# Tuning an antibody against a Bacteroidota dihydroorotase

The binder, an antibody Fv, covers a surface of strands and loops on dihydroorotase from Bacteroidota, where hydrophobic side chains lie among acidic and basic ones. All structures and binding effects described here are computed predictions, not experimental results.

Target sequence, possibly a single domain: MKNNILNSVLLFFITAFMYSQSAASNFNVGDVFLIGTVKYNKYKYINFPRANFIIKKGGIANYKNIRGEKVVIIAIEEKNNGKHVATIKLSKPKKFFNSYKYVTVDVHQAIKNKELLRIQE

Starting design: VH: QVELVQSGAEVKKPGESLKISCKGSGYTFTNHAIGWVRQAPGKGLEWMGIINPGYSNTRYSPSFQGQVTISADKSISTAYLQWSSLKASDTAMYYCAREYNPGGGDDNFYWGQGTLVTVSS VL: DIALTQPASVSGSPGQSITISCTGTSSDPEGYTFFSWYQQHPGKAPKLMIYEVSDRPSGVSNRFSGSKSGNTASLTISGLQAEDEADYYCSSYDLRRRFFVFGGGTKLTVL

Here is the predicted structure of the unmutated complex.
Amino acid sequence: MKNNILNSVLLFFITAFMYSQSAASNFNVGDVFLIGTVKYNKYKYINFPRANFIIKKGGIANYKNIRGEKVVIIAIEEKNNGKHVATIKLSKPKKFFNSYKYVTVDVHQAIKNKELLRIQE
Amino acid sequence: QVELVQSGAEVKKPGESLKISCKGSGYTFTNHAIGWVRQAPGKGLEWMGIINPGYSNTRYSPSFQGQVTISADKSISTAYLQWSSLKASDTAMYYCAREYNPGGGDDNFYWGQGTLVTVSS
Amino acid sequence: DIALTQPASVSGSPGQSITISCTGTSSDPEGYTFFSWYQQHPGKAPKLMIYEVSDRPSGVSNRFSGSKSGNTASLTISGLQAEDEADYYCSSYDLRRRFFVFGGGTKLTVL
Repeated sequence: MKNNILNSVLLFFITAFMYSQSAASNFNVGDVFLIGTVKYNKYKYINFPRANFIIKKGGIANYKNIRGEKVVIIAIEEKNNGKHVATIKLSKPKKFFNSYKYVTVDVHQAIKNKELLRIQE
Repeated sequence: QVELVQSGAEVKKPGESLKISCKGSGYTFTNHAIGWVRQAPGKGLEWMGIINPGYSNTRYSPSFQGQVTISADKSISTAYLQWSSLKASDTAMYYCAREYNPGGGDDNFYWGQGTLVTVSS
Repeated sequence: DIALTQPASVSGSPGQSITISCTGTSSDPEGYTFFSWYQQHPGKAPKLMIYEVSDRPSGVSNRFSGSKSGNTASLTISGLQAEDEADYYCSSYDLRRRFFVFGGGTKLTVL
């Protein structure tokens, strides 16, 4: 009885650890994603600049044109709350909205909410 | 001040195991990827692989996949490069390097001093 | 088989400008990103001179500039000085195969 309970607890911790490691290995510097289509083009987890800042930099605030674009992770930070934030750029040699080379993204939440889509399938 | 300090030179025989280290200081260890680079005597630089210490996730260059293990212990700000069975062709200088993060305002790339590994009968 | 091809050597006189090329051999000429240039003096660790094709890290002289046309990146050193004599490596990331690669290196001699 006690040995079965101990083995079950140990197996649970081993399984939970392996699952956590798998989630942590889902993205790295150099990984490529597609920008998904979201309702009303309102991205919550990709930190796109607001239209007035884009226009002040001489850019084109067209959030429709960003859908389906390939982005690449160039750096990853771990924030104080354990949140992981990536810096991304367009894979093509151009800027977001012709004005911003880099934006940040909460990668886990962006994938979960289909703001970023994995390419491999 | 950012610094990467590597473990000392090693003299080994073929078939022996080895684990060399790279300790980062002066920055938030989990905010930057660590890459490993090999330079055989009189030869050029070769990327071996990269790790994001916050995830312990790794990506290897194809020539090194299955040949080495890259790991990190973020609790002591240390990355590792490890062989289970050294070959004479593993004789080289090994550098660790901290990747830049321009989204975080750190556009510098730092190198360790190198670890010379000599594998001979 | 991803490669970055550099000339084996280049030379120039003090005060001149020189350019070192780095060409990807992939069948997809837009399959490379993160073009970077590293300087290495004998017996020393490399130093990043240019990243993202043309950006200079803090502390790197503006005599060093980078550019790209198609699948060829270029490092230009103006006002050549004796201390610029070193080995120069380009590096890039293969987006499809998802790994980094170095060029073979170029020895710069200052005459």

H: and L: mark the binder's heavy and light chains, and target residues have no prefix. Numbering is sequential along each chain. The baseline is the best design so far.

## 1. H:N52Y

Problem: In the model, does H:N52Y tighten or loosen the complex?

Solution: It loosens it greatly. In CDR-H2, H:N52 hydrogen-bonds to N28 and rests against I76, whereas the tyrosine variant cannot be placed reliably. Losing that bond or fitting a larger ring may be costly on this baseline, which is retained.

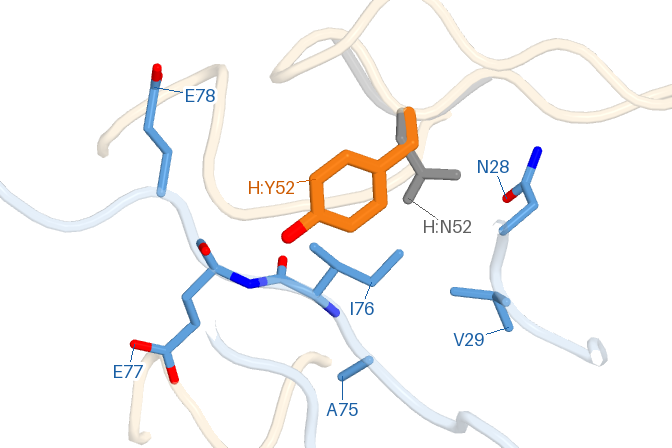
H:N52Y overlaid on the earlier pose near N28 and I76, with the old side chain gray, the new one orange and target residues blue. The close-ups each come from a single predicted structure, whose polar contacts are dashed; the text counts only contacts that most of the models share.

## 2. L:D55R

Problem: Is it true that L:D55R binds more poorly than the baseline?

Solution: Yes, predicted binding is weaker. L:D55 in CDR-L2 forms a salt bridge with K101. Arginine leaves the pose uncertain, plausibly because it repels that lysine, and is not kept.

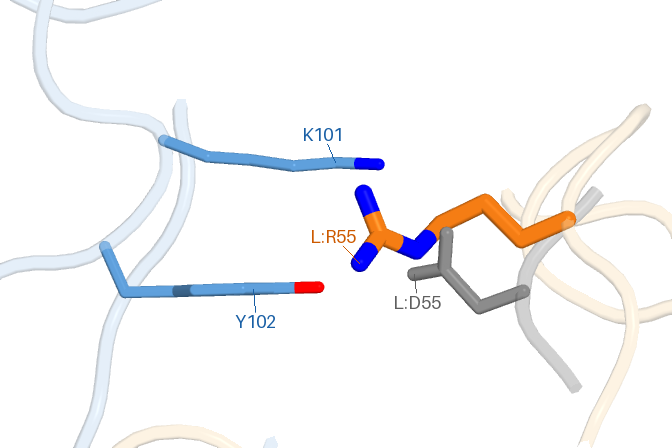
L:D55R beside K101 and Y102.

## 3. H:Y55L

Problem: Would H:Y55L compromise the binder's hold?

Solution: Unlikely; the hold is predicted to tighten. Leucine in CDR-H2 keeps the tyrosine's contacts with F27 and H84 and adds I76, suggesting a better fit to this largely hydrophobic patch. Elsewhere, the H:G103 backbone gains a hydrogen bond to T87, while L:Y93 loses its bond to G30. This variant becomes the baseline.

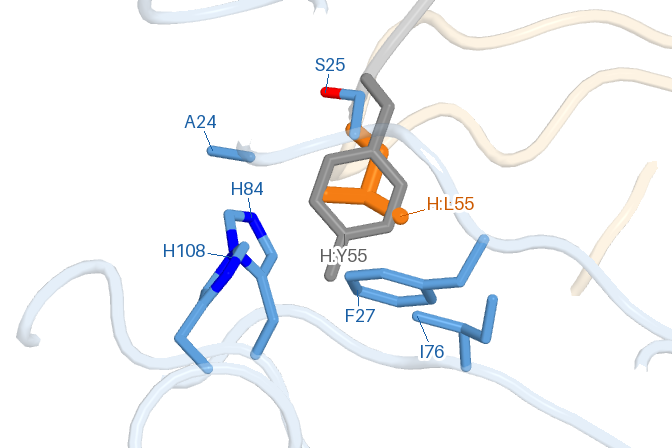
H:Y55L among F27, I76 and H84.

## 4. L:E30M

Problem: Would L:E30M tighten or loosen the grip?

Solution: Neither, in the model. L:E30 in CDR-L1 has no steady partner here, while methionine lies against K70 and S91. Light-chain hydrogen bonds appear, but packing on I76 and V29 is lost elsewhere, so the changes may cancel. The baseline stands.

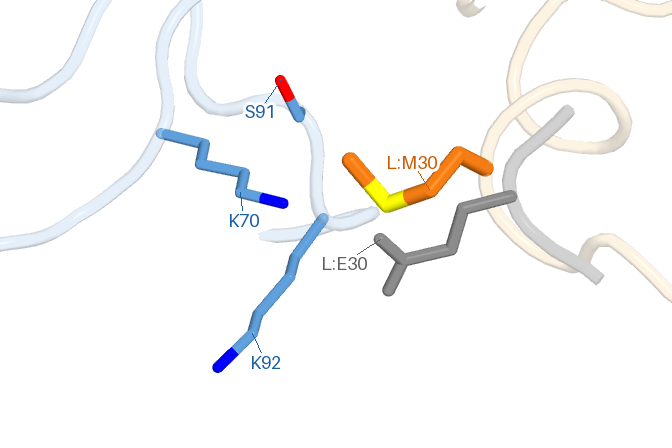
L:E30M near K70, S91 and K92.

## 5. L:E52Q

Problem: If the L:E52Q variant were made, would it lose grip?

Solution: No, its predicted grip is about the same. L:E52 in CDR-L2 touches K89 and Y102, forms a salt bridge with K101 and hydrogen-bonds to Y102. Glutamine keeps only the K89 contact, so the others appear dispensable. Glutamate stays.

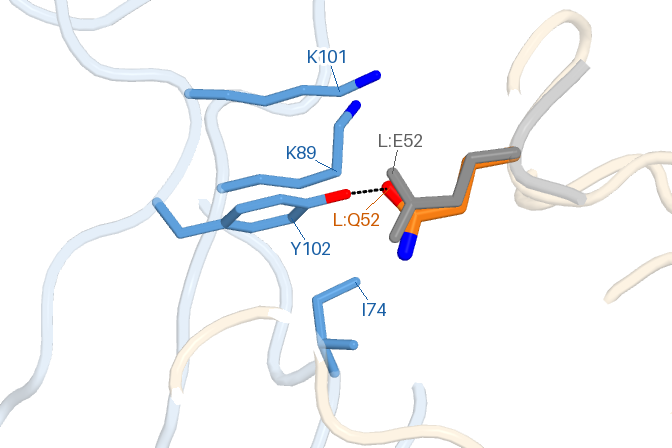
L:E52Q with K89, K101 and Y102.

## 6. H:T30H

Problem: Is H:T30H worth making?

Solution: Probably not; binding is predicted to fall. H:T30 in CDR-H1 shares a backbone-to-backbone hydrogen bond with E78, whereas histidine merely leans on that residue. The binder shifts and trades contacts around N28, perhaps to accommodate the ring. Threonine is retained.

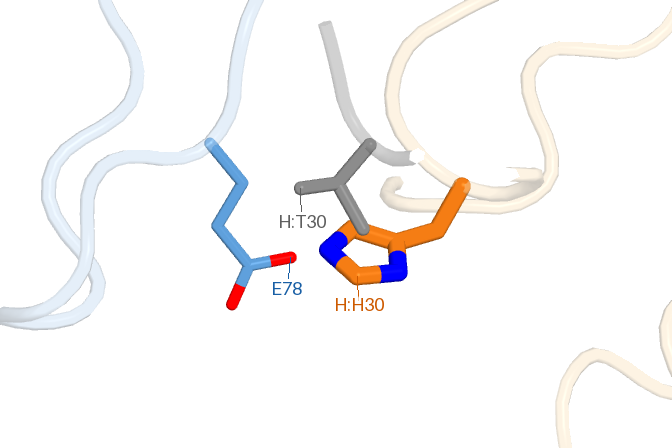
H:T30H next to E78.

## 7. L:E52K

Problem: Does L:E52K tighten or loosen the modelled complex?

Solution: It loosens it sharply and is discarded. The glutamate's contacts with K89, K101 and Y102 give way to an uncertain pose. Since neutral glutamine is tolerated, the likely trouble is a positive charge beside the target's lysines.

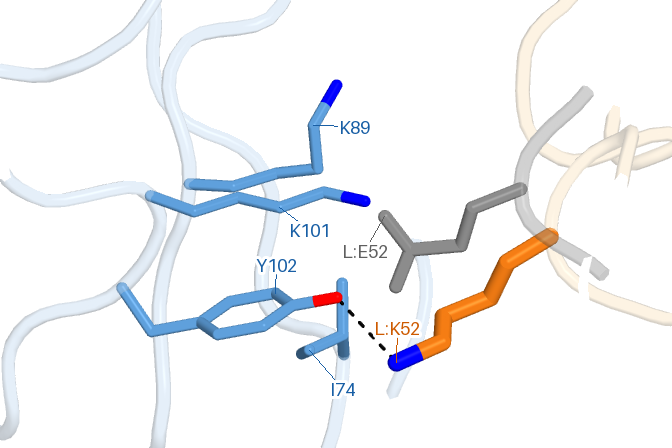
L:E52K near K89, K101 and Y102.

## 8. H:P102S

Problem: A colleague thinks H:P102S binds more poorly than the baseline. Does it?

Solution: Yes, far more poorly, by prediction. H:P102 in CDR-H3 nestles against I74 and Y102, and with serine no dependable pose emerges. Proline probably supplies both nonpolar surface and loop rigidity, and it stays.

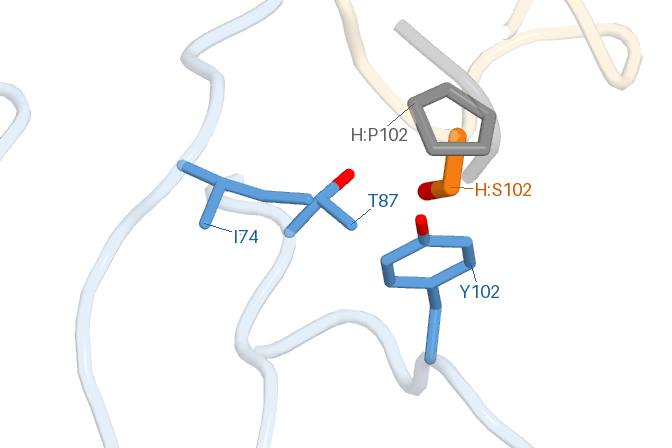
H:P102S with I74, T87 and Y102.

## 9. L:R98N

Problem: Is L:R98N likely to compromise the hold?

Solution: Yes, a severe loss is predicted. L:R98 in CDR-L3 forms salt bridges with D31 and E121. Asparagine, shorter and uncharged, cannot replace them, which may explain why the model finds no convincing pose. The baseline is unchanged.

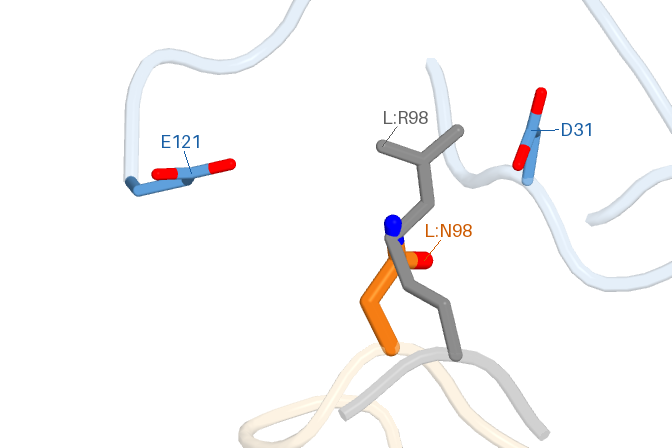
L:R98N beside D31 and E121.

## 10. H:T30R

Problem: Would H:T30R tighten or loosen the grip?

Solution: Loosen it, the model predicts. Arginine gains packing and a salt bridge with E78 but gives up threonine's backbone bond. Hydrogen bonds to E78 and G30 appear elsewhere, while contacts with I76, T87 and V29 disappear. The charge pairing apparently cannot repay the losses, and threonine remains.

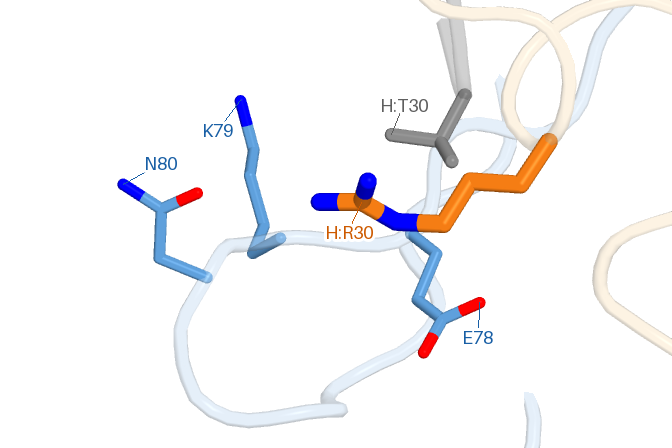
H:T30R near E78, K79 and N80.

## 11. H:N31D

Problem: Would an H:N31D variant lose grip on the target?

Solution: Yes, its computed grip loosens greatly. H:N31 in CDR-H1 sits against E77, and the aspartate variant has no reliable placement. The two side chains are similar in size, so repulsion from E77 and nearby E78 is the likely cause. The mutation is dropped.

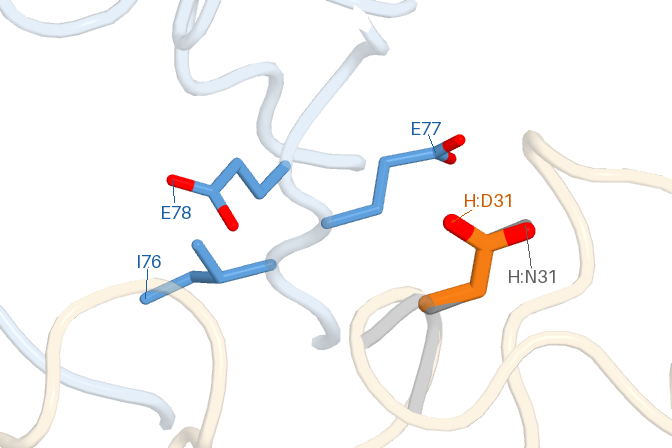
H:N31D alongside I76, E77 and E78.

## 12. H:F109M

Problem: Is H:F109M worth it?

Solution: Probably, yes; a gain in binding is predicted. Neither side chain at this CDR-H3 position touches the target steadily, so the effect seems indirect. H:A33 now meets V29, and H:N31 and H:N57 hydrogen-bond to the backbones of E78 and S25, respectively. Meanwhile H:N52 loses its bond to N28, H:R59 its packing there, and H:N101 its bond to T87. The mutation joins the baseline.

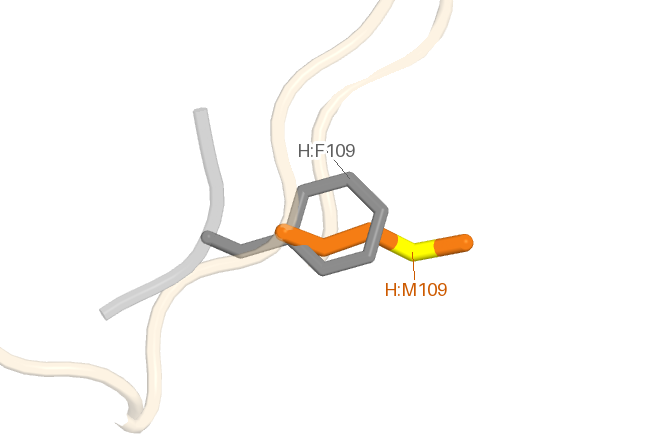
H:F109M, with no target residue close enough to be drawn.

## 13. L:E30D

Problem: In the model, does L:E30D tighten or loosen the complex?

Solution: Neither; binding is about the same. On this baseline L:E30 forms a salt bridge with K70, while the shorter aspartate makes no lasting contact. That bridge seems to contribute little. Glutamate is kept.

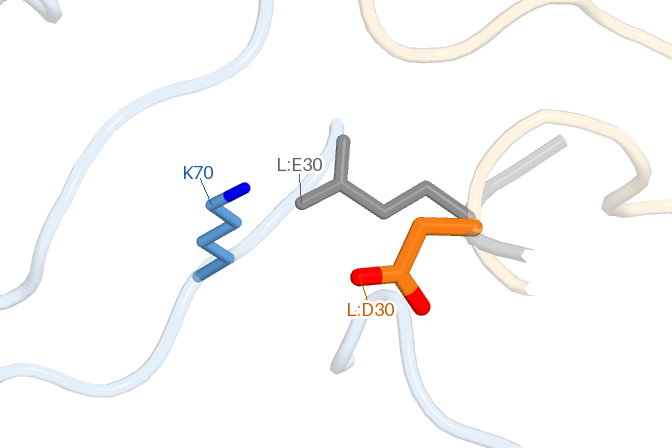
L:E30D near K70.

## 14. L:Y93D

Problem: Is it true that L:Y93D weakens binding?

Solution: Yes, predicted binding is far weaker. L:Y93 in CDR-L3 lies against G30 and hydrogen-bonds to its backbone. Aspartate does neither, and other contacts rearrange. It is probably too short to cover the glycine, and its charge may be unwelcome near D31. Tyrosine stays.

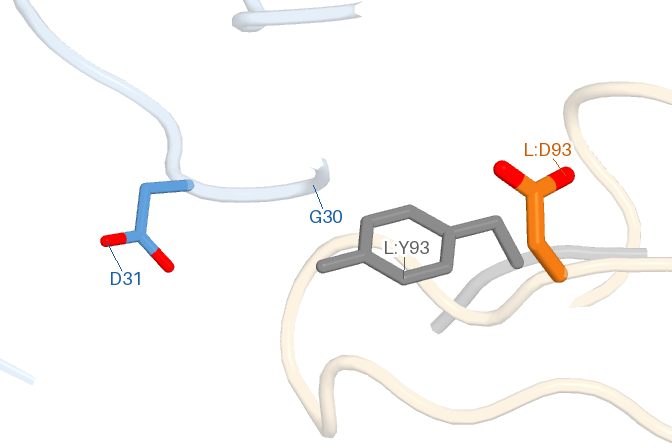
L:Y93D beside G30 and D31.

## 15. H:N52Y

Problem: With H:Y55L and H:F109M in place, would H:N52Y compromise the hold?

Solution: Unlikely; the predicted hold tightens greatly. Tyrosine keeps the I76 contact and also reaches H84, while H:T30 gains a hydrogen bond to E78. This variant becomes the baseline.

The same mutation fares badly in variant 1, so context matters. Here asparagine has no N28 bond left to lose, and the smaller H:L55 may leave room for the ring. No variant shows which earlier mutation enables the gain.

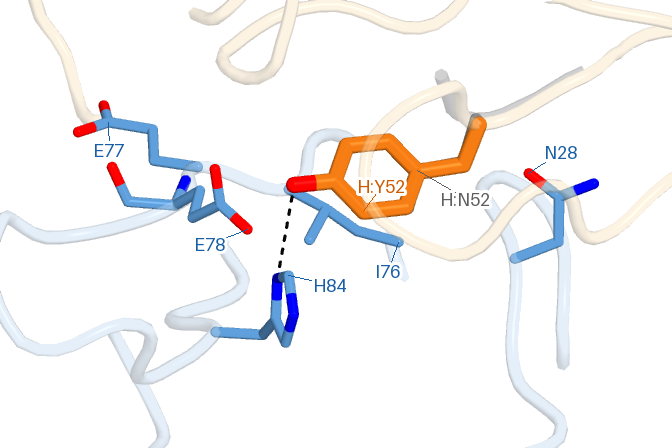
H:N52Y with N28, I76 and H84.

## 16. H:N57S

Problem: Would H:N57S tighten or loosen the grip?

Solution: Neither is expected. Serine in CDR-H2 loses asparagine's bond to S25 and its packing against F27, but preserves the hydrogen bond to the F27 backbone and the contacts with N28. These may be all the position needs. The baseline stands.

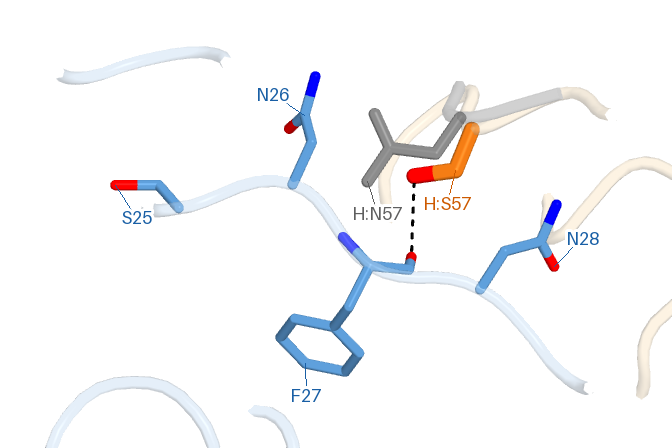
H:N57S along S25, N26, F27 and N28.

## 17. H:T30Y

Problem: If H:T30Y were made, would the binder lose grip?

Solution: Yes, its modelled grip loosens. Tyrosine still touches E78 but loses threonine's backbone and side-chain hydrogen bonds to it. As with histidine and arginine, bulk seems to disturb the close backbone pairing. Threonine is retained.

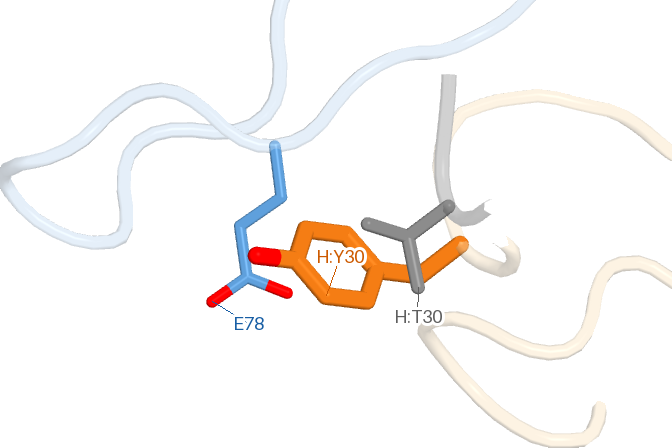
H:T30Y next to E78.

## What does this target want from a binder?

The best design carries H:Y55L, H:F109M and H:N52Y, and is predicted to bind far better than the start.

Final design: VH: QVELVQSGAEVKKPGESLKISCKGSGYTFTNHAIGWVRQAPGKGLEWMGIIYPGLSNTRYSPSFQGQVTISADKSISTAYLQWSSLKASDTAMYYCAREYNPGGGDDNMYWGQGTLVTVSS VL: DIALTQPASVSGSPGQSITISCTGTSSDPEGYTFFSWYQQHPGKAPKLMIYEVSDRPSGVSNRFSGSKSGNTASLTISGLQAEDEADYYCSSYDLRRRFFVFGGGTKLTVL

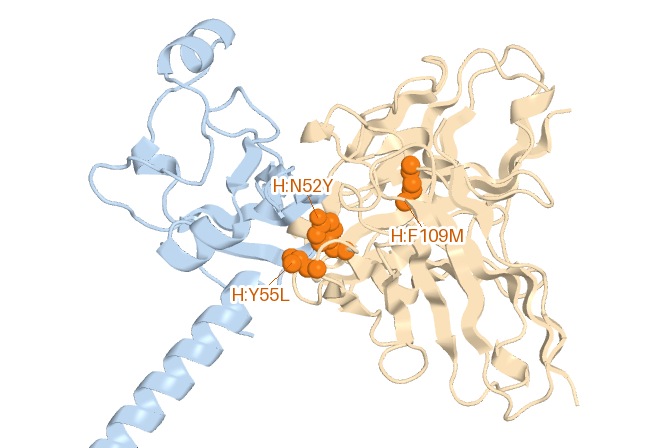
The final complex, with the target pale blue, the binder pale orange and the side chains that differ from the start as orange spheres.

The predictions favor hydrophobic cover for F27, I76 and H84, from leucine at H:55 and tyrosine at H:52. That tyrosine helps on the baseline containing H:L55 and H:M109, but hurts on the starting design. They also favor proline at H:102 against I74 and Y102, tyrosine at L:93 over G30, and compact threonine at H:30 pairing with the E78 backbone.

Among charges, the model prefers arginine at L:98 facing D31 and E121, and aspartate at L:55 near K101. It tolerates the substitutions tried at L:30 and H:57, and glutamine at L:52. It disfavors positive charge at L:52 or L:55, negative charge at H:31 or L:93, and bulky side chains at H:30, even one that adds a salt bridge.